# Mutating a minibinder against a DUF3764 protein

The target is a DUF3764 domain-containing protein from an unclassified Synechococcus.

Target sequence: MLTHIVTFDLAVPYSQWLEGFDAHAAKRTEFGITTVFRGKAADADDKVCVILQAEPGVLERFMEASAEAMKDAGHKPETTQVKVYTA

Starting binder sequence: SLEVFFEALRELIAPYRESEGDLEYAFDLAERMVEGPEAARRFAEADPERGRKFRSLRFYLRAYEGELREHPEEVREYLRELRRELEAEAAAAQ

Here is the predicted structure of the unmutated complex.
Amino acid sequence: MLTHIVTFDLAVPYSQWLEGFDAHAAKRTEFGITTVFRGKAADADDKVCVILQAEPGVLERFMEASAEAMKDAGHKPETTQVKVYTA
Amino acid sequence: SLEVFFEALRELIAPYRESEGDLEYAFDLAERMVEGPEAARRFAEADPERGRKFRSLRFYLRAYEGELREHPEEVREYLRELRRELEAEAAAAQ
């Protein structure tokens, strides 16, 4: 089980991106991804942080399978940063 | 999985059974997603107000586009049956 801190920028307001994120909740669960946190920068409406837990390789497969849907939801893929932690 | 998709789809569409226009739109959007995500996106763009109202449904359908593409006839059959059920529930509630 790995903890992923994922940050990225948005092309849309946070509230609009959140609709897409929440709409994918069932799919994330089917992949075995647990959402620990989702939010935006306190002083910006277009900077997101999500903290996700999954087994090695799972988040990568989910992001690859969901790449176009994430872009459609407003994710700017070139701004994505992932930091990975284990307990 | 199609089972998870069908269960949540019913919950997402059922609230619209009291509005014939909204119910029709929701099922039309789902049919466009069976054709593909581009068809669904164009459908949503053609009516921006409804496109915004149903954005969560479109993204939910998008999350399962692989399943929709792999099993289009099973999905279409379910959509027809679900529509009939919701229309019947709305008529009975009159």

All structures and outcomes here are computed predictions, and no binding has been measured.

## Helix 4 opposite target Q16 and E19

The first design carries R55S, in helix 4 of the binder, where R55 lies against target Q16 and forms a salt bridge with target E19. Relative to the starting baseline, R55S makes the predicted interaction much weaker. The variant cannot be placed reliably on the target, perhaps because serine lacks both the reach and the charge to pair with E19.

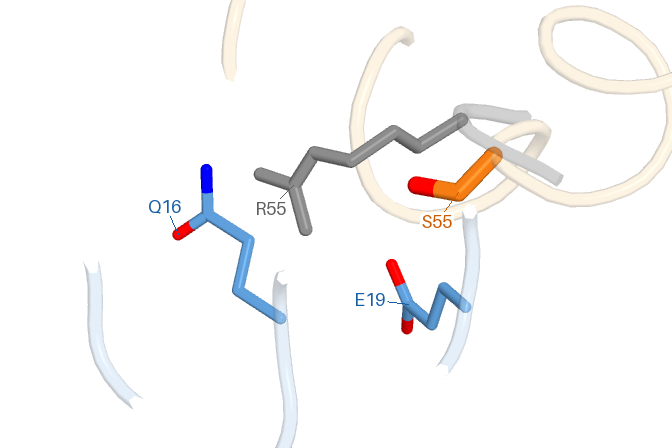
R55S laid onto the baseline pose, with the old side chain in gray, the new one in orange, and target Q16 and E19 in blue. Here and below, any dashes link polar atoms that lie close in one sampled model; a bond that most other predictions lack is treated as absent in the text.

One turn along the helix, F59Y adds a hydroxyl to a ring that rests on target G20, D72 and A73. Predicted affinity after F59Y stands above that of the baseline. Tyrosine keeps the G20 and A73 contacts, trades D72 for target E19, and hydrogen-bonds to target Q16. Its polar tip probably suits the polar edge of this patch. F59Y joins the baseline.

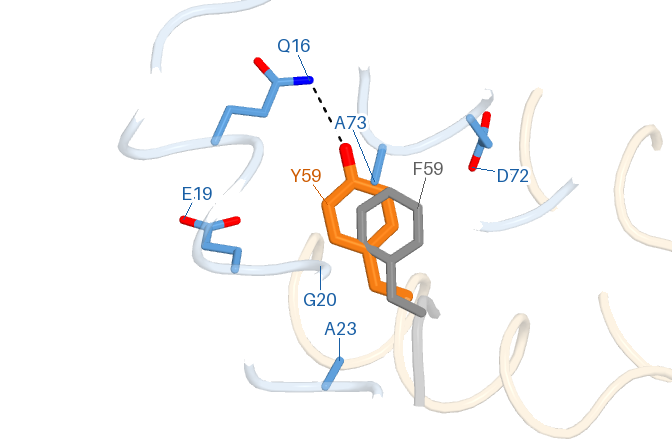
F59Y with target Q16, E19, G20, A23, D72 and A73.

## The margins of helices 1 and 4

E7R reverses a charge in binder helix 1, where E7 has no persistent target contact. The mutation is expected to give a far looser binder than the baseline. Arginine finds no steady partner on the target either, so the contacts do not explain the loss.

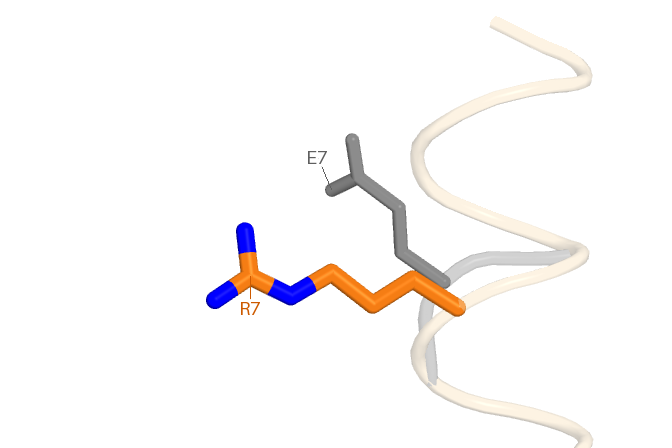
E7R, with no target residue near enough to draw.

Y60F removes the hydroxyl from a helix 4 tyrosine that only grazes target A23. The binder is predicted to bind better with this mutation. Phenylalanine grazes A23 just as lightly, leaving the gain without an evident cause at the interface. The baseline becomes F59Y+Y60F.

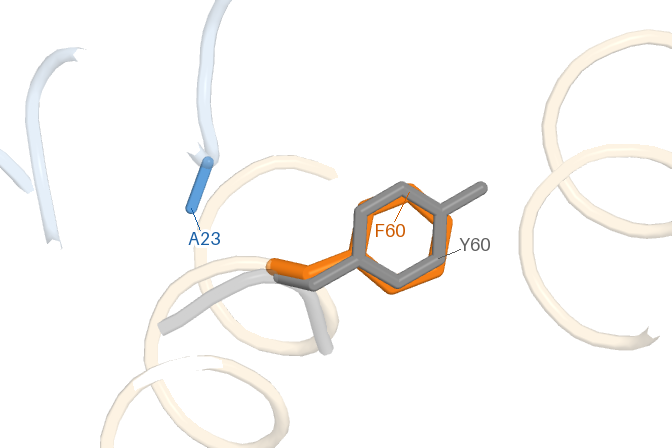
Y60F beside target A23.

## Around target E19 and D72

R55Q puts a neutral amide in place of the arginine that contacts target Q16 and pairs with target E19. The R55Q variant is modelled as a much weaker binder than the baseline. No dependable bound arrangement emerges, which suggests that polarity alone cannot replace the salt bridge.

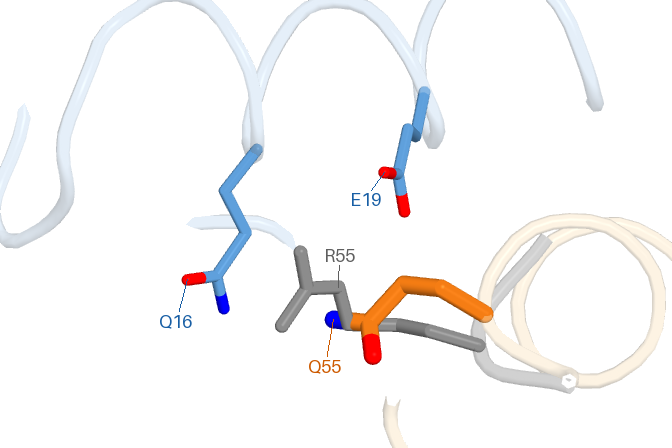
R55Q laid onto the baseline pose, with target Q16 and E19.

In binder helix 3, R41Y replaces an arginine that just reaches target D72. Predicted affinity is roughly maintained. Tyrosine lies against D72 and hydrogen-bonds to it, while binder A63 gains a backbone hydrogen bond to target K27. These gains may merely offset the loss of a positive charge near the aspartate. The baseline keeps R41.

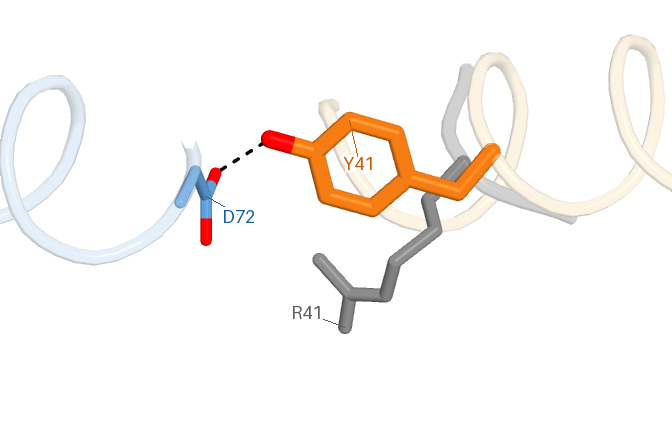
R41Y beside target D72.

Y59F restores the original phenylalanine, replacing a tyrosine that now hydrogen-bonds to target Q16 and touches target E19, G20, D72 and A73. Relative to the baseline, it makes the computed interaction weaker. The Q16 and E19 contacts disappear, as does a salt bridge from binder R58 to D72, although binder Y64 gains contact with target A26. The reversal supports a useful role for the hydroxyl, and Y59 stays.

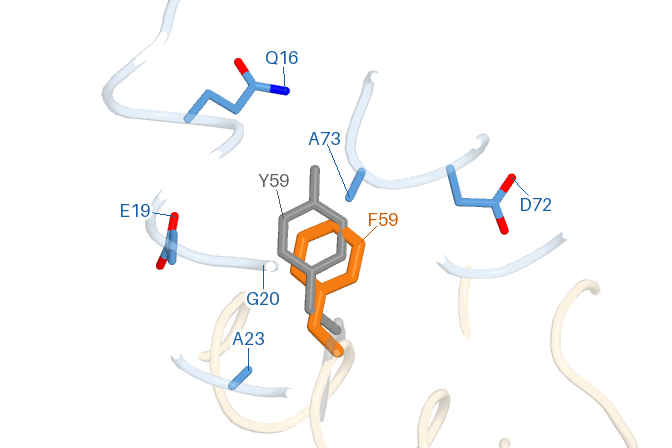
Y59F with target Q16, E19, G20, A23, D72 and A73.

R41N shortens and neutralizes the binder side chain that brushes target D72. Predicted affinity falls far below that of the baseline. Asparagine makes no lasting target contact, binder R58 loses its salt bridge to D72, and binder R62 leaves target E68. Since uncharged tyrosine is tolerated here, reach may matter more than charge alone.

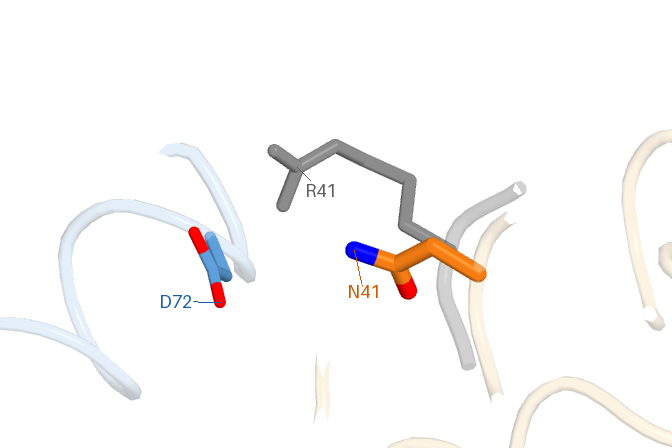
R41N beside target D72.

## Helix 1 near target A26

A8S adds a hydroxyl to a binder alanine that has no regular contact with the target. It is predicted to make the binder tighter than the baseline. Serine only skims target A26, while binder R62 now also rests against target D72. A small shift in how the binder sits may account for the gain. The baseline becomes A8S+F59Y+Y60F.

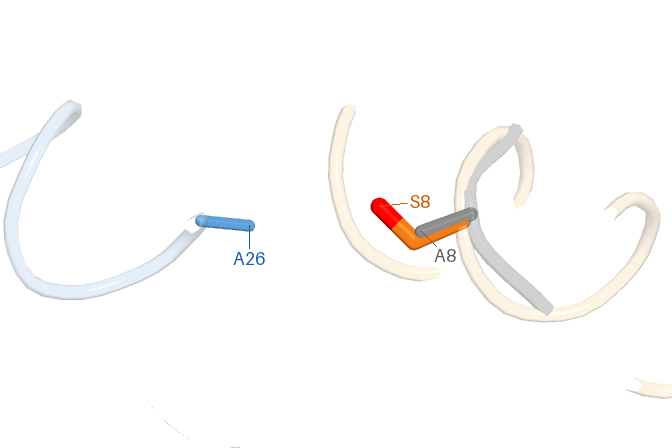
A8S beside target A26.

## Helix 4 opposite target D72

R58L replaces a binder arginine that forms a salt bridge with target D72. The design is predicted to bind far worse than the baseline. Leucine has no steady target partner, and binder R62 loses its packing against D72. A shorter, nonpolar side chain is probably a poor match for this carboxylate.

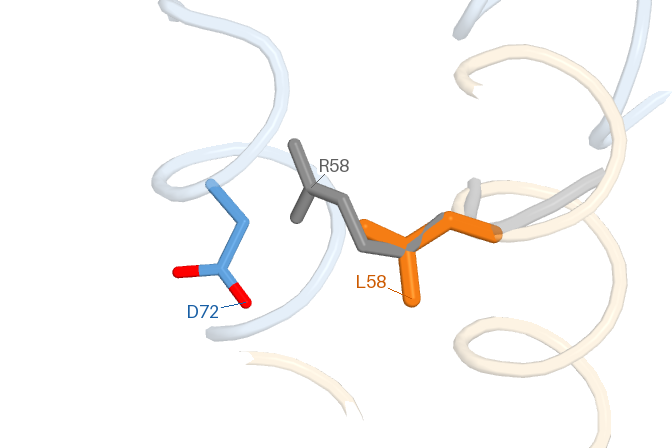
R58L beside target D72.

Y59E substitutes an acid for the ring that hydrogen-bonds to target Q16 and spreads across target Q16, E19, G20, D72 and A73. In the prediction, this variant is a much weaker binder than the baseline. Its position on the target becomes uncertain. Glutamate gives up the broad aromatic surface and is likely repelled by E19 and D72.

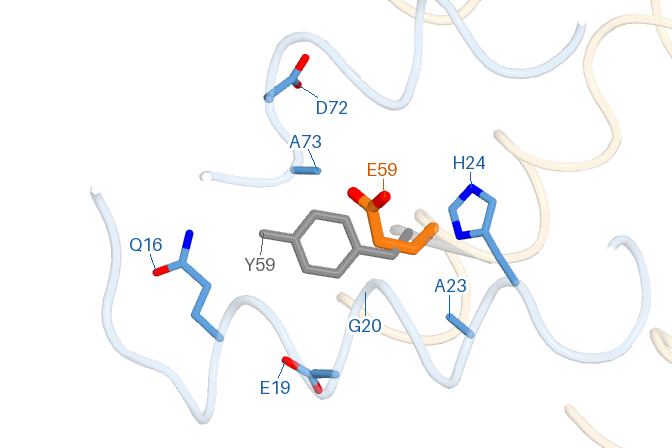
Y59E laid onto the baseline pose, with target Q16, E19, G20, A23, H24, D72 and A73.

## Helix 2, outside the contact surface

E20P places proline in binder helix 2, at a glutamate with no sustained target contact. Computed affinity is about the same as the baseline's. Proline makes no such contact either, and although it often disrupts helices, this position appears to tolerate it. The mutation is not carried forward.

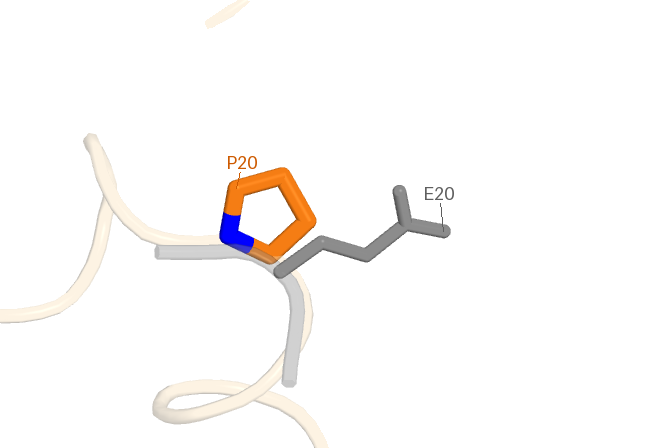
E20P, with no target residue near enough to draw.

## Along the face of helix 4

A63D changes a small binder residue that sits against target H24. Relative to the baseline, it makes the modelled interaction much weaker. No well-defined complex results, plausibly because a larger, charged group is hard to accommodate where a methyl group meets the target.

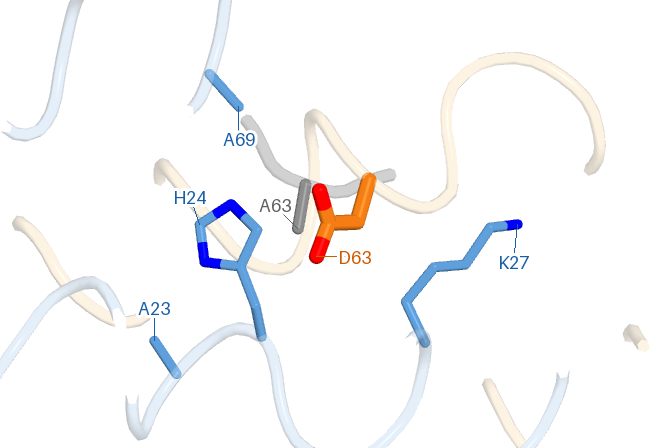
A63D laid onto the baseline pose, with target A23, H24, K27 and A69.

E65A trims a binder glutamate in light contact with target E68 and A69. Predicted affinity stands below that of the baseline. Alanine loses those contacts, and target D72 loses both its salt bridge with binder R58 and its packing with binder R62. These indirect losses may outweigh a new backbone hydrogen bond from binder A63 to target K27.

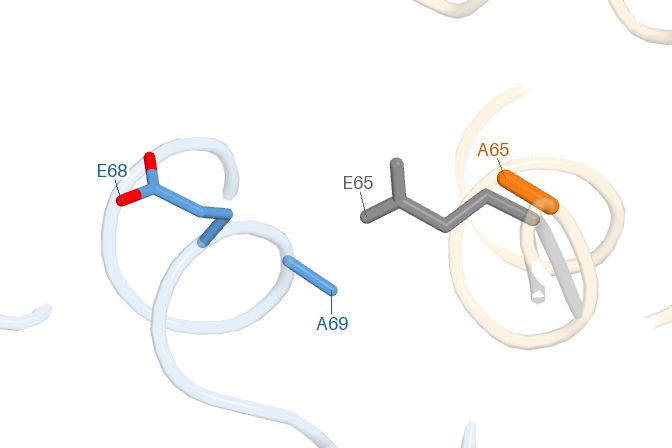
E65A with target E68 and A69.

R55F sets an aromatic ring where arginine lies along target Q16 and bridges to target E19. The expected result is a far looser binder than the baseline. The variant has no reliable placement, suggesting that bulk does not substitute for the charge pair.

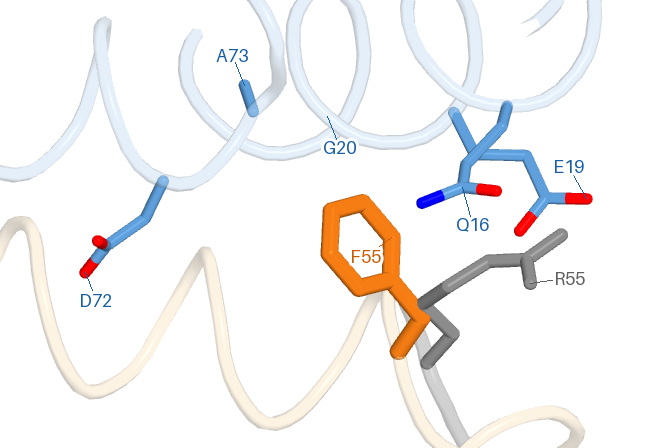
R55F laid onto the baseline pose, with target Q16, E19, G20, D72 and A73.

R55Q returns on the baseline that now includes A8S, again replacing the arginine that engages target Q16 and E19. The design is predicted to bind far worse. Its bound geometry is once more unresolved, so A8S apparently cannot compensate for the missing arginine.

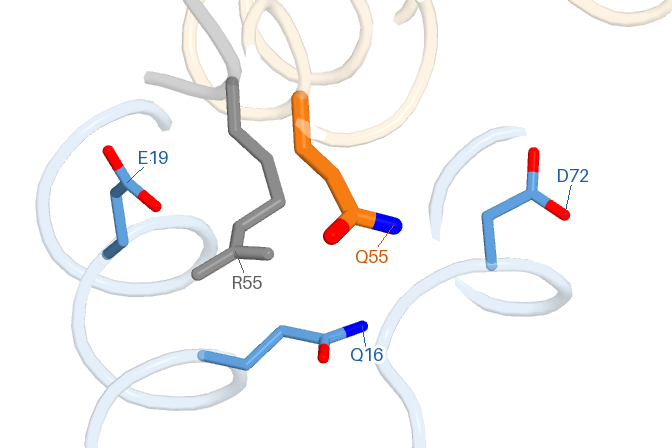
R55Q laid onto the baseline pose, with target Q16, E19 and D72.

## The whole interface

The best design is A8S+F59Y+Y60F. It is predicted to bind far better than the starting binder, and its interface is modelled with confidence.

Final binder sequence: SLEVFFESLRELIAPYRESEGDLEYAFDLAERMVEGPEAARRFAEADPERGRKFRSLRYFLRAYEGELREHPEEVREYLRELRRELEAEAAAAQ

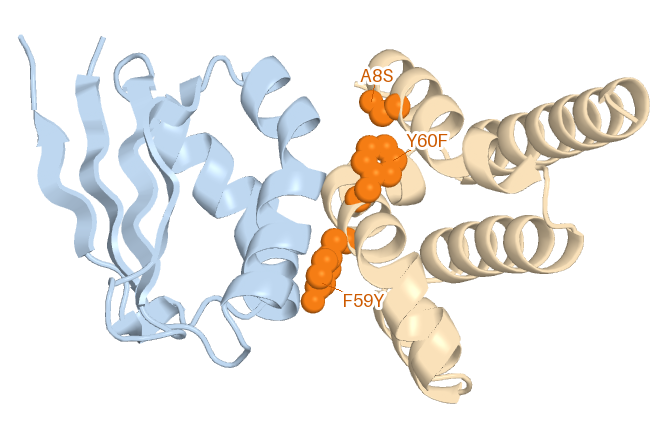
The final complex, with the target in pale blue, the binder in pale orange, and the side chains of A8S+F59Y+Y60F as orange spheres.

The predictions favor a binder whose helix 4 presents arginines to the target's acidic residues, with an aromatic ring among them. Binder R55 pairs with target E19, while binder R58 and R62, joined by R41 from helix 3, pair with target D72. Position 41 also accepts tyrosine. At position 59, tyrosine is the best residue tried, covering target G20 and A73 and hydrogen-bonding to target Q16.

Around this core, the small binder A63 fits against target H24. Binder Y64 and E67 engage target K27, and binder S1, V4 and Y64 meet target E30, although no mutation tests those positions. The predictions also favor binder S8, F60, E7 and E65, despite their scant contact with the target.

The changes to avoid, on these predictions, are replacing binder R55 or R58 with neutral residues, shortening position 41 to asparagine, trimming E65 to alanine, reversing the charge at position 7, and placing an acid at position 59 or 63.